Q: The target is an HTH tetR-type domain-containing protein, and the binder is a 63-residue minibinder.

Target sequence: MTATPFPVGEIVATRRPHRKDAARNYDALLAAAREAFAEHGSDASLEDIARRAGVGIGTLYRNFPTRRDLFESVYADEVNTLCRAAEEVADLQPWEALTAWLDRFSGYMVTKRAVREALNDESEIFQTCRDSMYAAGGPLLERAQRAGVARADMDFTDLLRMVAGITATAFDDDAQRDRVLAIALDGVRTGR

Starting binder: NEIVKEMIALIQKIYPKNPDLAQYLLAEFLEELENGEDNSEEMKELIQLAKDILKEWWEERDQ

The predicted pose of the binder on its target:
Amino acid sequence: MTATPFPVGEIVATRRPHRKDAARNYDALLAAAREAFAEHGSDASLEDIARRAGVGIGTLYRNFPTRRDLFESVYADEVNTLCRAAEEVADLQPWEALTAWLDRFSGYMVTKRAVREALNDESEIFQTCRDSMYAAGGPLLERAQRAGVARADMDFTDLLRMVAGITATAFDDDAQRDRVLAIALDGVRTGR
Amino acid sequence: NEIVKEMIALIQKIYPKNPDLAQYLLAEFLEELENGEDNSEEMKELIQLAKDILKEWWEERDQ
Repeated sequence: MTATPFPVGEIVATRRPHRKDAARNYDALLAAAREAFAEHGSDASLEDIARRAGVGIGTLYRNFPTRRDLFESVYADEVNTLCRAAEEVADLQPWEALTAWLDRFSGYMVTKRAVREALNDESEIFQTCRDSMYAAGGPLLERAQRAGVARADMDFTDLLRMVAGITATAFDDDAQRDRVLAIALDGVRTGR
Repeated sequence: NEIVKEMIALIQKIYPKNPDLAQYLLAEFLEELENGEDNSEEMKELIQLAKDILKEWWEERDQ
């Protein structure tokens, strides 16, 4: 069954053009913007984004009439992908499903930081995206807790704050970050 | 080119009354100029002018 009408999914569908050629340019621009945000944060260059997407800068301005349109669209698309990932991992064993999803969540935090910097934290999209993400990911923790493979004395907010806090830390390299996250998740894990 | 200058100026006059239309028209016009065959220094300056105006409008409309 393909039923995942999270509120963020409706935002994504509303913003995406209906014509095929326009939709392809729009999708290419979103992907390019996400890459640029990962490398440069909120300072990412519009010309660089257009170049990465293989379109002219005029096409960028037509698809995203305002700065808010660009950053909100990228953010909503990222969160929608994260929400759909919860369904993609549903067939895995409970611990594997939870940790696979948390790995995706860690990547999402990079985009979130860039968007919050650009929009000054004053967008309704943040609440909608948070609600969608909690609705999608919360059941993964609950499932792991019912299966006895995750500790019962934490809630989803606790878990996400722990992961977000670790990923916001400046590490010497990716290996150190991964090791620290693994140690923290060992603290969440119970049973065998 | 004098026609290009006049077109940009006309579009700029639209902006206070209809920012959406002005931005759309200038973005379309910019694409036409960039796809054209005129590589003169004057045309490059006009292309850059159009880009600068679009950037200014884009940043302003976020307010």

Where is the site?

A: It covers the target's L46, E47 and much of the helix-and-loop stretch from G56 to L70. All structures and outcomes here are computed predictions about the interface, not measurements.

Q: Does the binder swap E34->D damage the interface?

A: No, binding likely holds. E34, on the binder's helix 2, only grazes target I57, and aspartate finds no steady partner, so little seems at stake. The parent sequence, meaning the best design so far, stays unchanged.

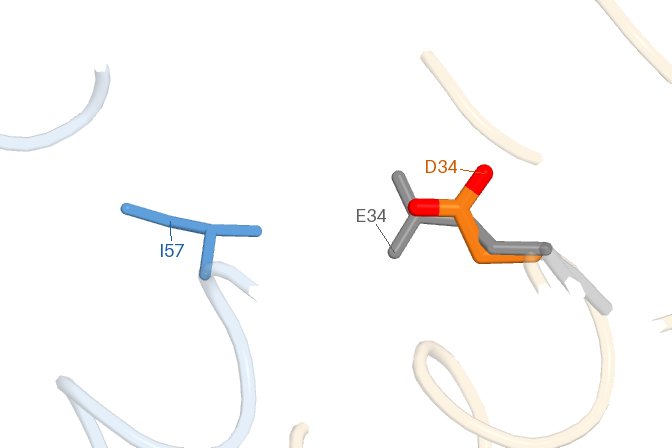
E34->D is shown near target I57, with the old side chain gray, the new one orange and the target blue. These views use one predicted model apiece and draw its polar contacts as dashes; the discussion ignores those that don't recur across predictions.

Q: Is it true that A27->D would impair recognition?

A: True, predicted recognition is far worse. A27 on helix 2 rests against target G58, and with aspartate the binder has no reliable placement. A charged group probably fits poorly so close to the target's backbone.

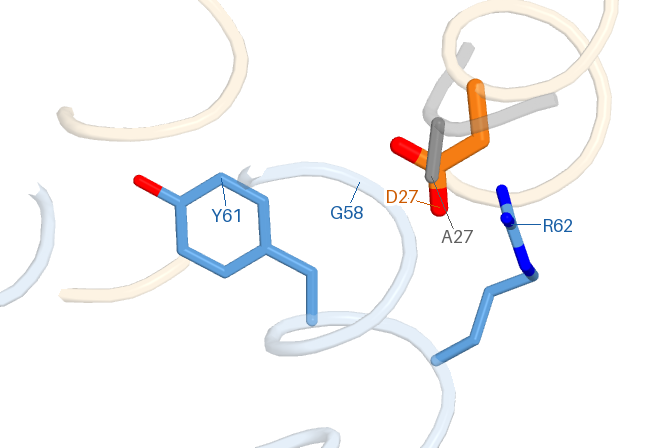
A27->D is shown with target G58, Y61 and R62.

Q: Does A27->L/L54->F bind more tightly than the parent sequence?

A: No, predicted binding is essentially unchanged. Leucine at 27 trades target G58 for Y61 and R62, while position 54 on helix 3 meets target Y61 either way. Binder Y24 and E28 stop packing against target R62, perhaps offsetting the new contacts.

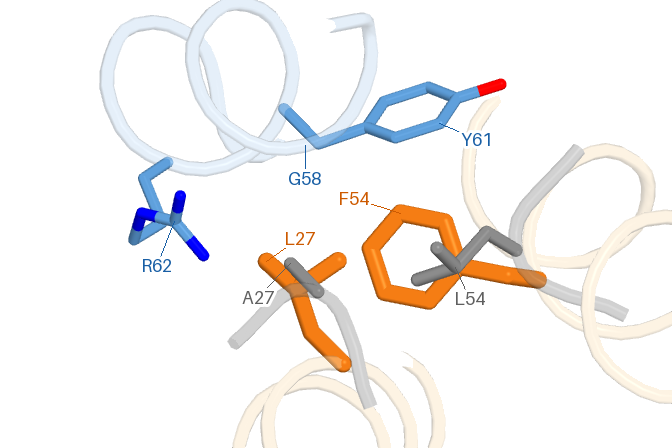
A27->L/L54->F is shown with target G58, Y61 and R62.

Q: Would K55->I/W58->Y strengthen the grip?

A: No, the modelled grip is much weaker, with no dependable bound arrangement. On helix 3, W58 nestles among target L46, Y61, P65, T66, R67 and L70 and hydrogen-bonds to the F64 backbone, whereas K55 only brushes target Y61. Losing the large indole ring is the likelier cause, though the trial does not separate the swaps.

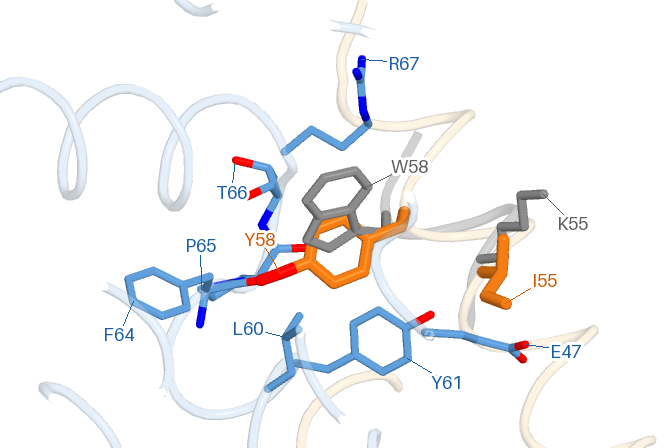
K55->I/W58->Y is shown with target residues including Y61, F64, P65 and R67.

Q: Can you tell me whether E28->T harms the interface?

A: No harm is predicted; it likely benefits binding. E28 on helix 2 lies against target R62 and forms a salt bridge with it, while threonine hardly reaches it. The contacts do not explain the gain. T28 joins the parent sequence.

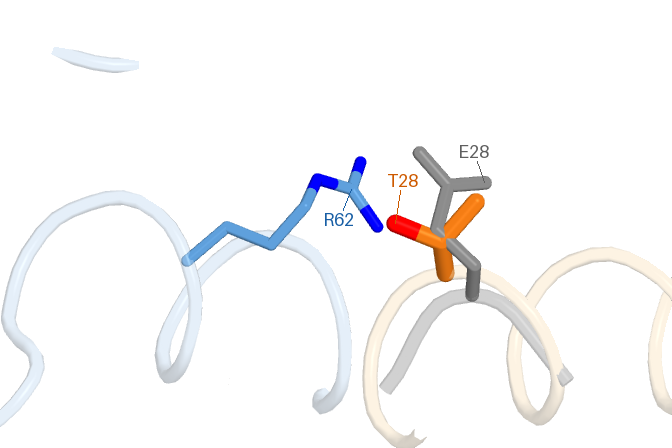
E28->T is shown with target R62.

Q: E31->D would impair recognition. True?

A: Not true; recognition is predicted to improve. E31 on helix 2 has a hydrogen bond to target T59 and a salt bridge to R62. Aspartate keeps both, settles against target G56 and G58, and hydrogen-bonds to the backbone of G58 and T59. Binder T28 also gains a hydrogen bond to target R62.

The shorter side chain plausibly positions its carboxylate at the start of a target helix, where exposed backbone NH groups welcome negative charge. D31 is carried forward.

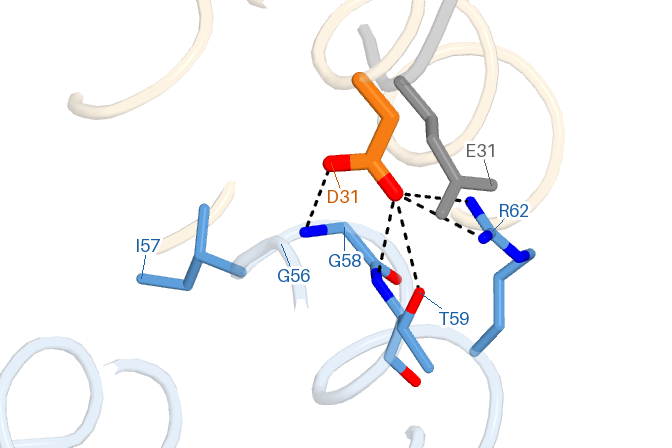
E31->D is shown with target G56, G58, T59 and R62.

Q: Does the D20->R variant bind more tightly than this parent sequence?

A: No, computed binding is about the same. Neither side chain at this helix 2 position steadily engages the target, which may be why reversing the charge matters little.

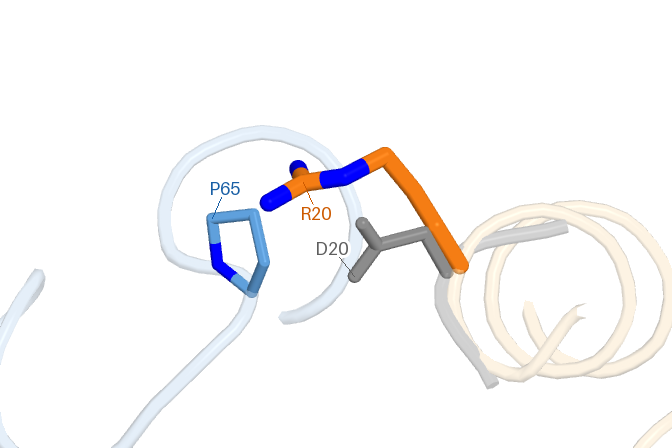
D20->R is shown with target P65.

Q: Would I47->K strengthen the binder's hold?

A: No, predicted binding stays roughly where it is. This helix 3 position makes no lasting target contact as either isoleucine or lysine.

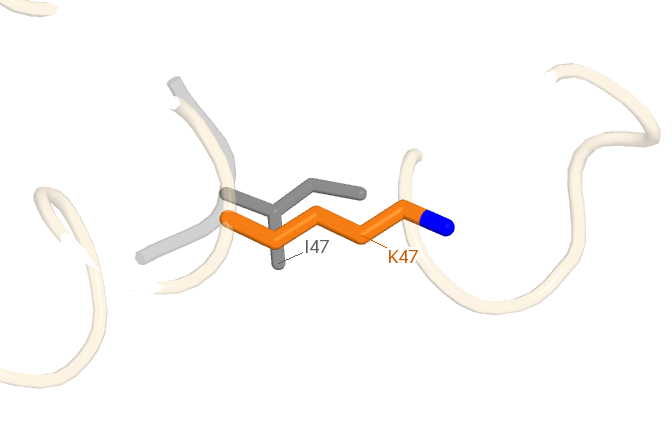
I47->K is shown with no target residue near enough to draw.

Q: Does L54->V/R61->D damage the interface?

A: Yes, binding likely suffers. Valine at 54 still meets target Y61. Binder R61 on helix 3 skims target P65 and T66, aspartate skims only T66, and binder Q23 stops packing against P65. Thinner packing or the charge reversal could be responsible, but neither swap is tried alone.

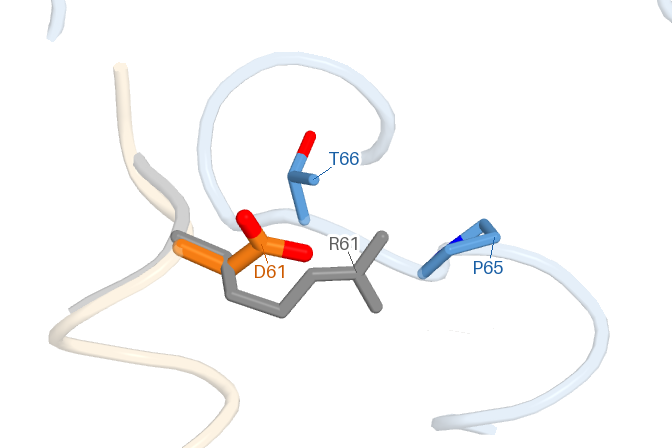
R61->D is shown with target P65 and T66.

Q: Is it true that D31->T/K51->M would impair recognition?

A: True, and the predicted loss is large. Threonine at 31 has only a hydrogen bond to target R62, giving up the salt bridge and the contacts with G56, G58 and T59. On helix 3, K51 lightly touches target E47 and Y61, while methionine leans on I57. The missing carboxylate probably dominates, although M51 may contribute.

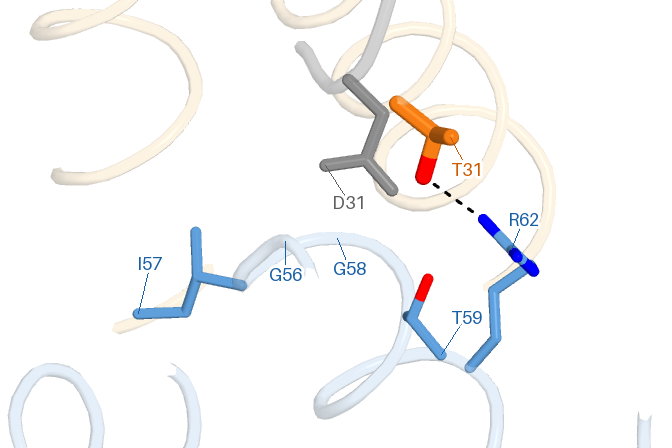
D31->T is shown with target G56, G58, T59 and R62.

Q: Does R61->M give tighter binding than the parent sequence?

A: No, modelled binding is essentially unchanged. Methionine grazes target P65 and T66 just as arginine does, suggesting that the binder needs no positive charge here.

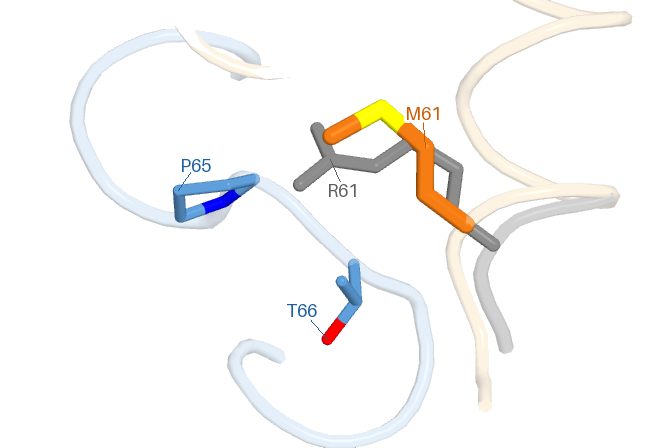
R61->M is shown with target P65 and T66.

Q: Would K55->A/D62->S strengthen the grip?

A: Yes, it is expected to strengthen binding. Position 55 only brushes target Y61, before and after. At the end of helix 3, serine at 62 keeps aspartate's packing against target R67, but its hydrogen bond moves from the target's R68 backbone to that of R67.

Binder E59 also gains a salt bridge to target R67, and binder Q23 regains a hydrogen bond to the target's Y61 backbone while losing its packing against P65. The helix may sit better with smaller side chains, but neither swap can take sole credit. Both enter the parent sequence.

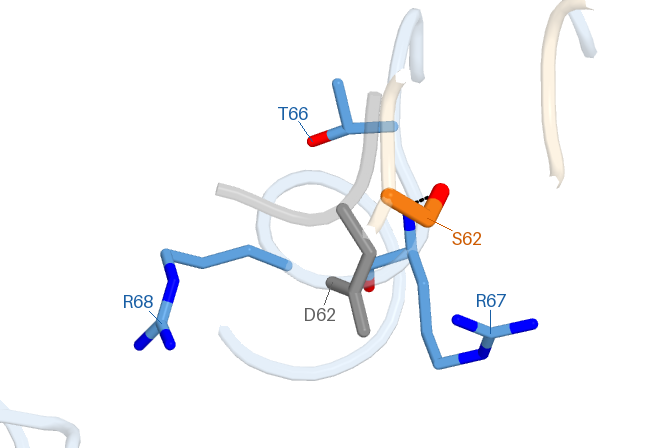
D62->S is shown with target T66, R67 and R68.

Q: Does Q23->I hurt the interface?

A: Yes, binding likely suffers. Q23 on helix 2 hydrogen-bonds to the backbone of target Y61 and P65. Isoleucine's side chain cannot make those bonds and scarcely reaches either residue, so it seems to offer nothing in exchange.

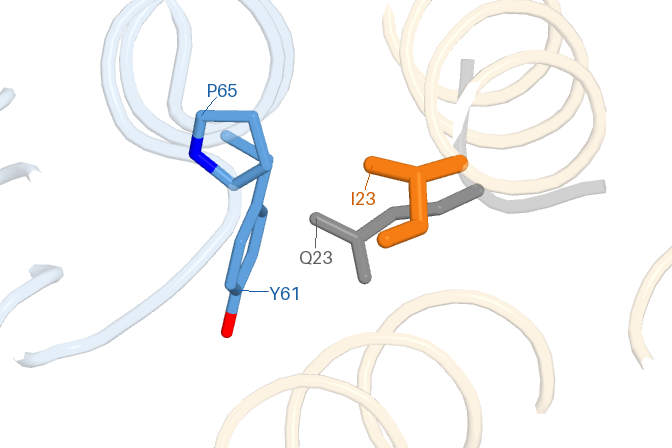
Q23->I is shown with target Y61 and P65.

Q: D31->R would impair recognition. True?

A: True, predicted recognition is severely impaired. Arginine abandons aspartate's contacts with target G56, G58 and T59 and lies against target R62, replacing a salt bridge with neighboring positive charges. This lone swap supports the idea that the spot suits a short acid.

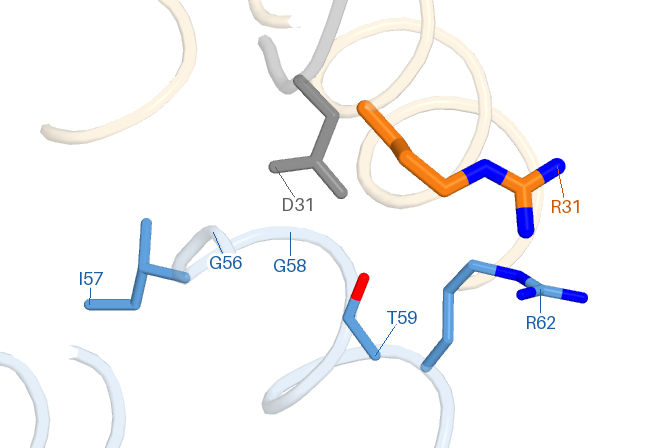
D31->R is shown with target G56, G58, T59 and R62.

Q: Does A55->V bind more tightly than the parent sequence?

A: No, predicted binding is weaker. Both side chains make only glancing contact with target Y61. Binder Q23 loses its bond to that residue's backbone, but the same loss accompanies E34->D without a penalty, so the cause is unclear.

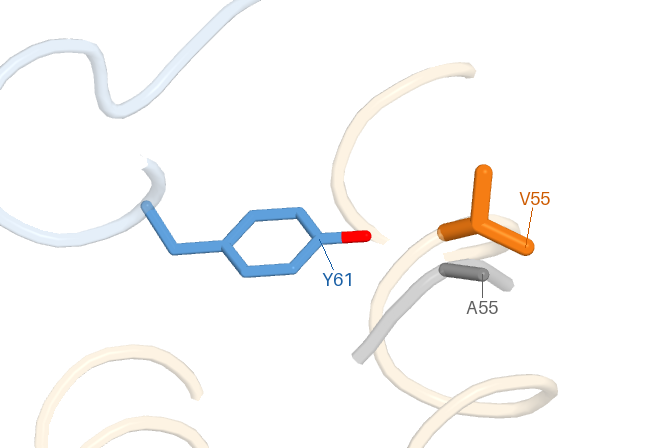
A55->V is shown with target Y61.

Q: Would Q23->M strengthen the hold on the target?

A: No, computed binding stays about level. Glutamine's hydrogen bonds disappear, but methionine rests against target Y61. Its flexible chain may recover through packing what branched isoleucine cannot. The parent sequence keeps Q23.

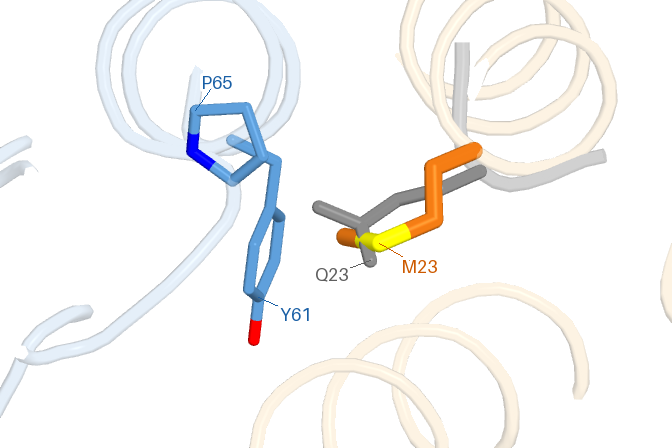
Q23->M is shown with target Y61 and P65.

Q: Does T28->E damage the interface?

A: No, binding likely holds. Threonine's hydrogen bond to target R62 gives way to packing and a salt bridge. Threonine's earlier advantage may therefore depend on other residues, such as the since-changed position 31. T28 stays.

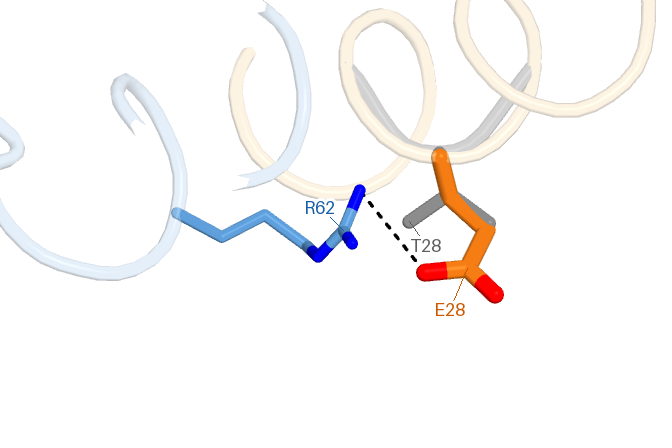
T28->E is shown with target R62.

Q: Which design is best overall?

A: The one carrying E28->T/E31->D/K55->A/D62->S, which is predicted to bind far better than the start, with a confidently modelled interface.

Final binder: NEIVKEMIALIQKIYPKNPDLAQYLLATFLDELENGEDNSEEMKELIQLAKDILAEWWEERSQ

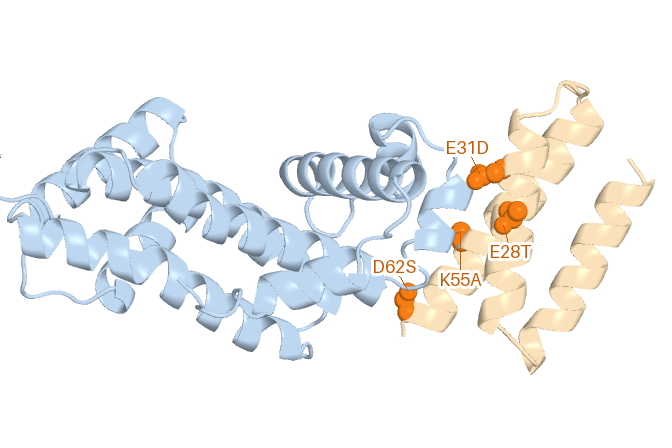
The final complex is shown with the target pale blue, the binder pale orange and the changed side chains as orange spheres.

Q: What does this target want from a binder?

A: On helix 2, the predictions favor aspartate at 31, linking the target's G58 and T59 backbone with R62. Position 27 suits alanine, with leucine tolerated in a paired swap. Position 28 accepts threonine or glutamate in the final setting, and 23 takes hydrogen-bonding glutamine or flexible methionine.

On helix 3, they favor keeping tryptophan at 58 and a sizeable hydrophobic residue at 54, both against target Y61. Alanine at 55 and serine at 62 are favored as a pair, with binder S62 and E59 engaging target R67.

The predictions argue against aspartate at 27, arginine at 31, isoleucine at 23 and valine at 55, and against the pairs K55->I/W58->Y, L54->V/R61->D and D31->T/K51->M.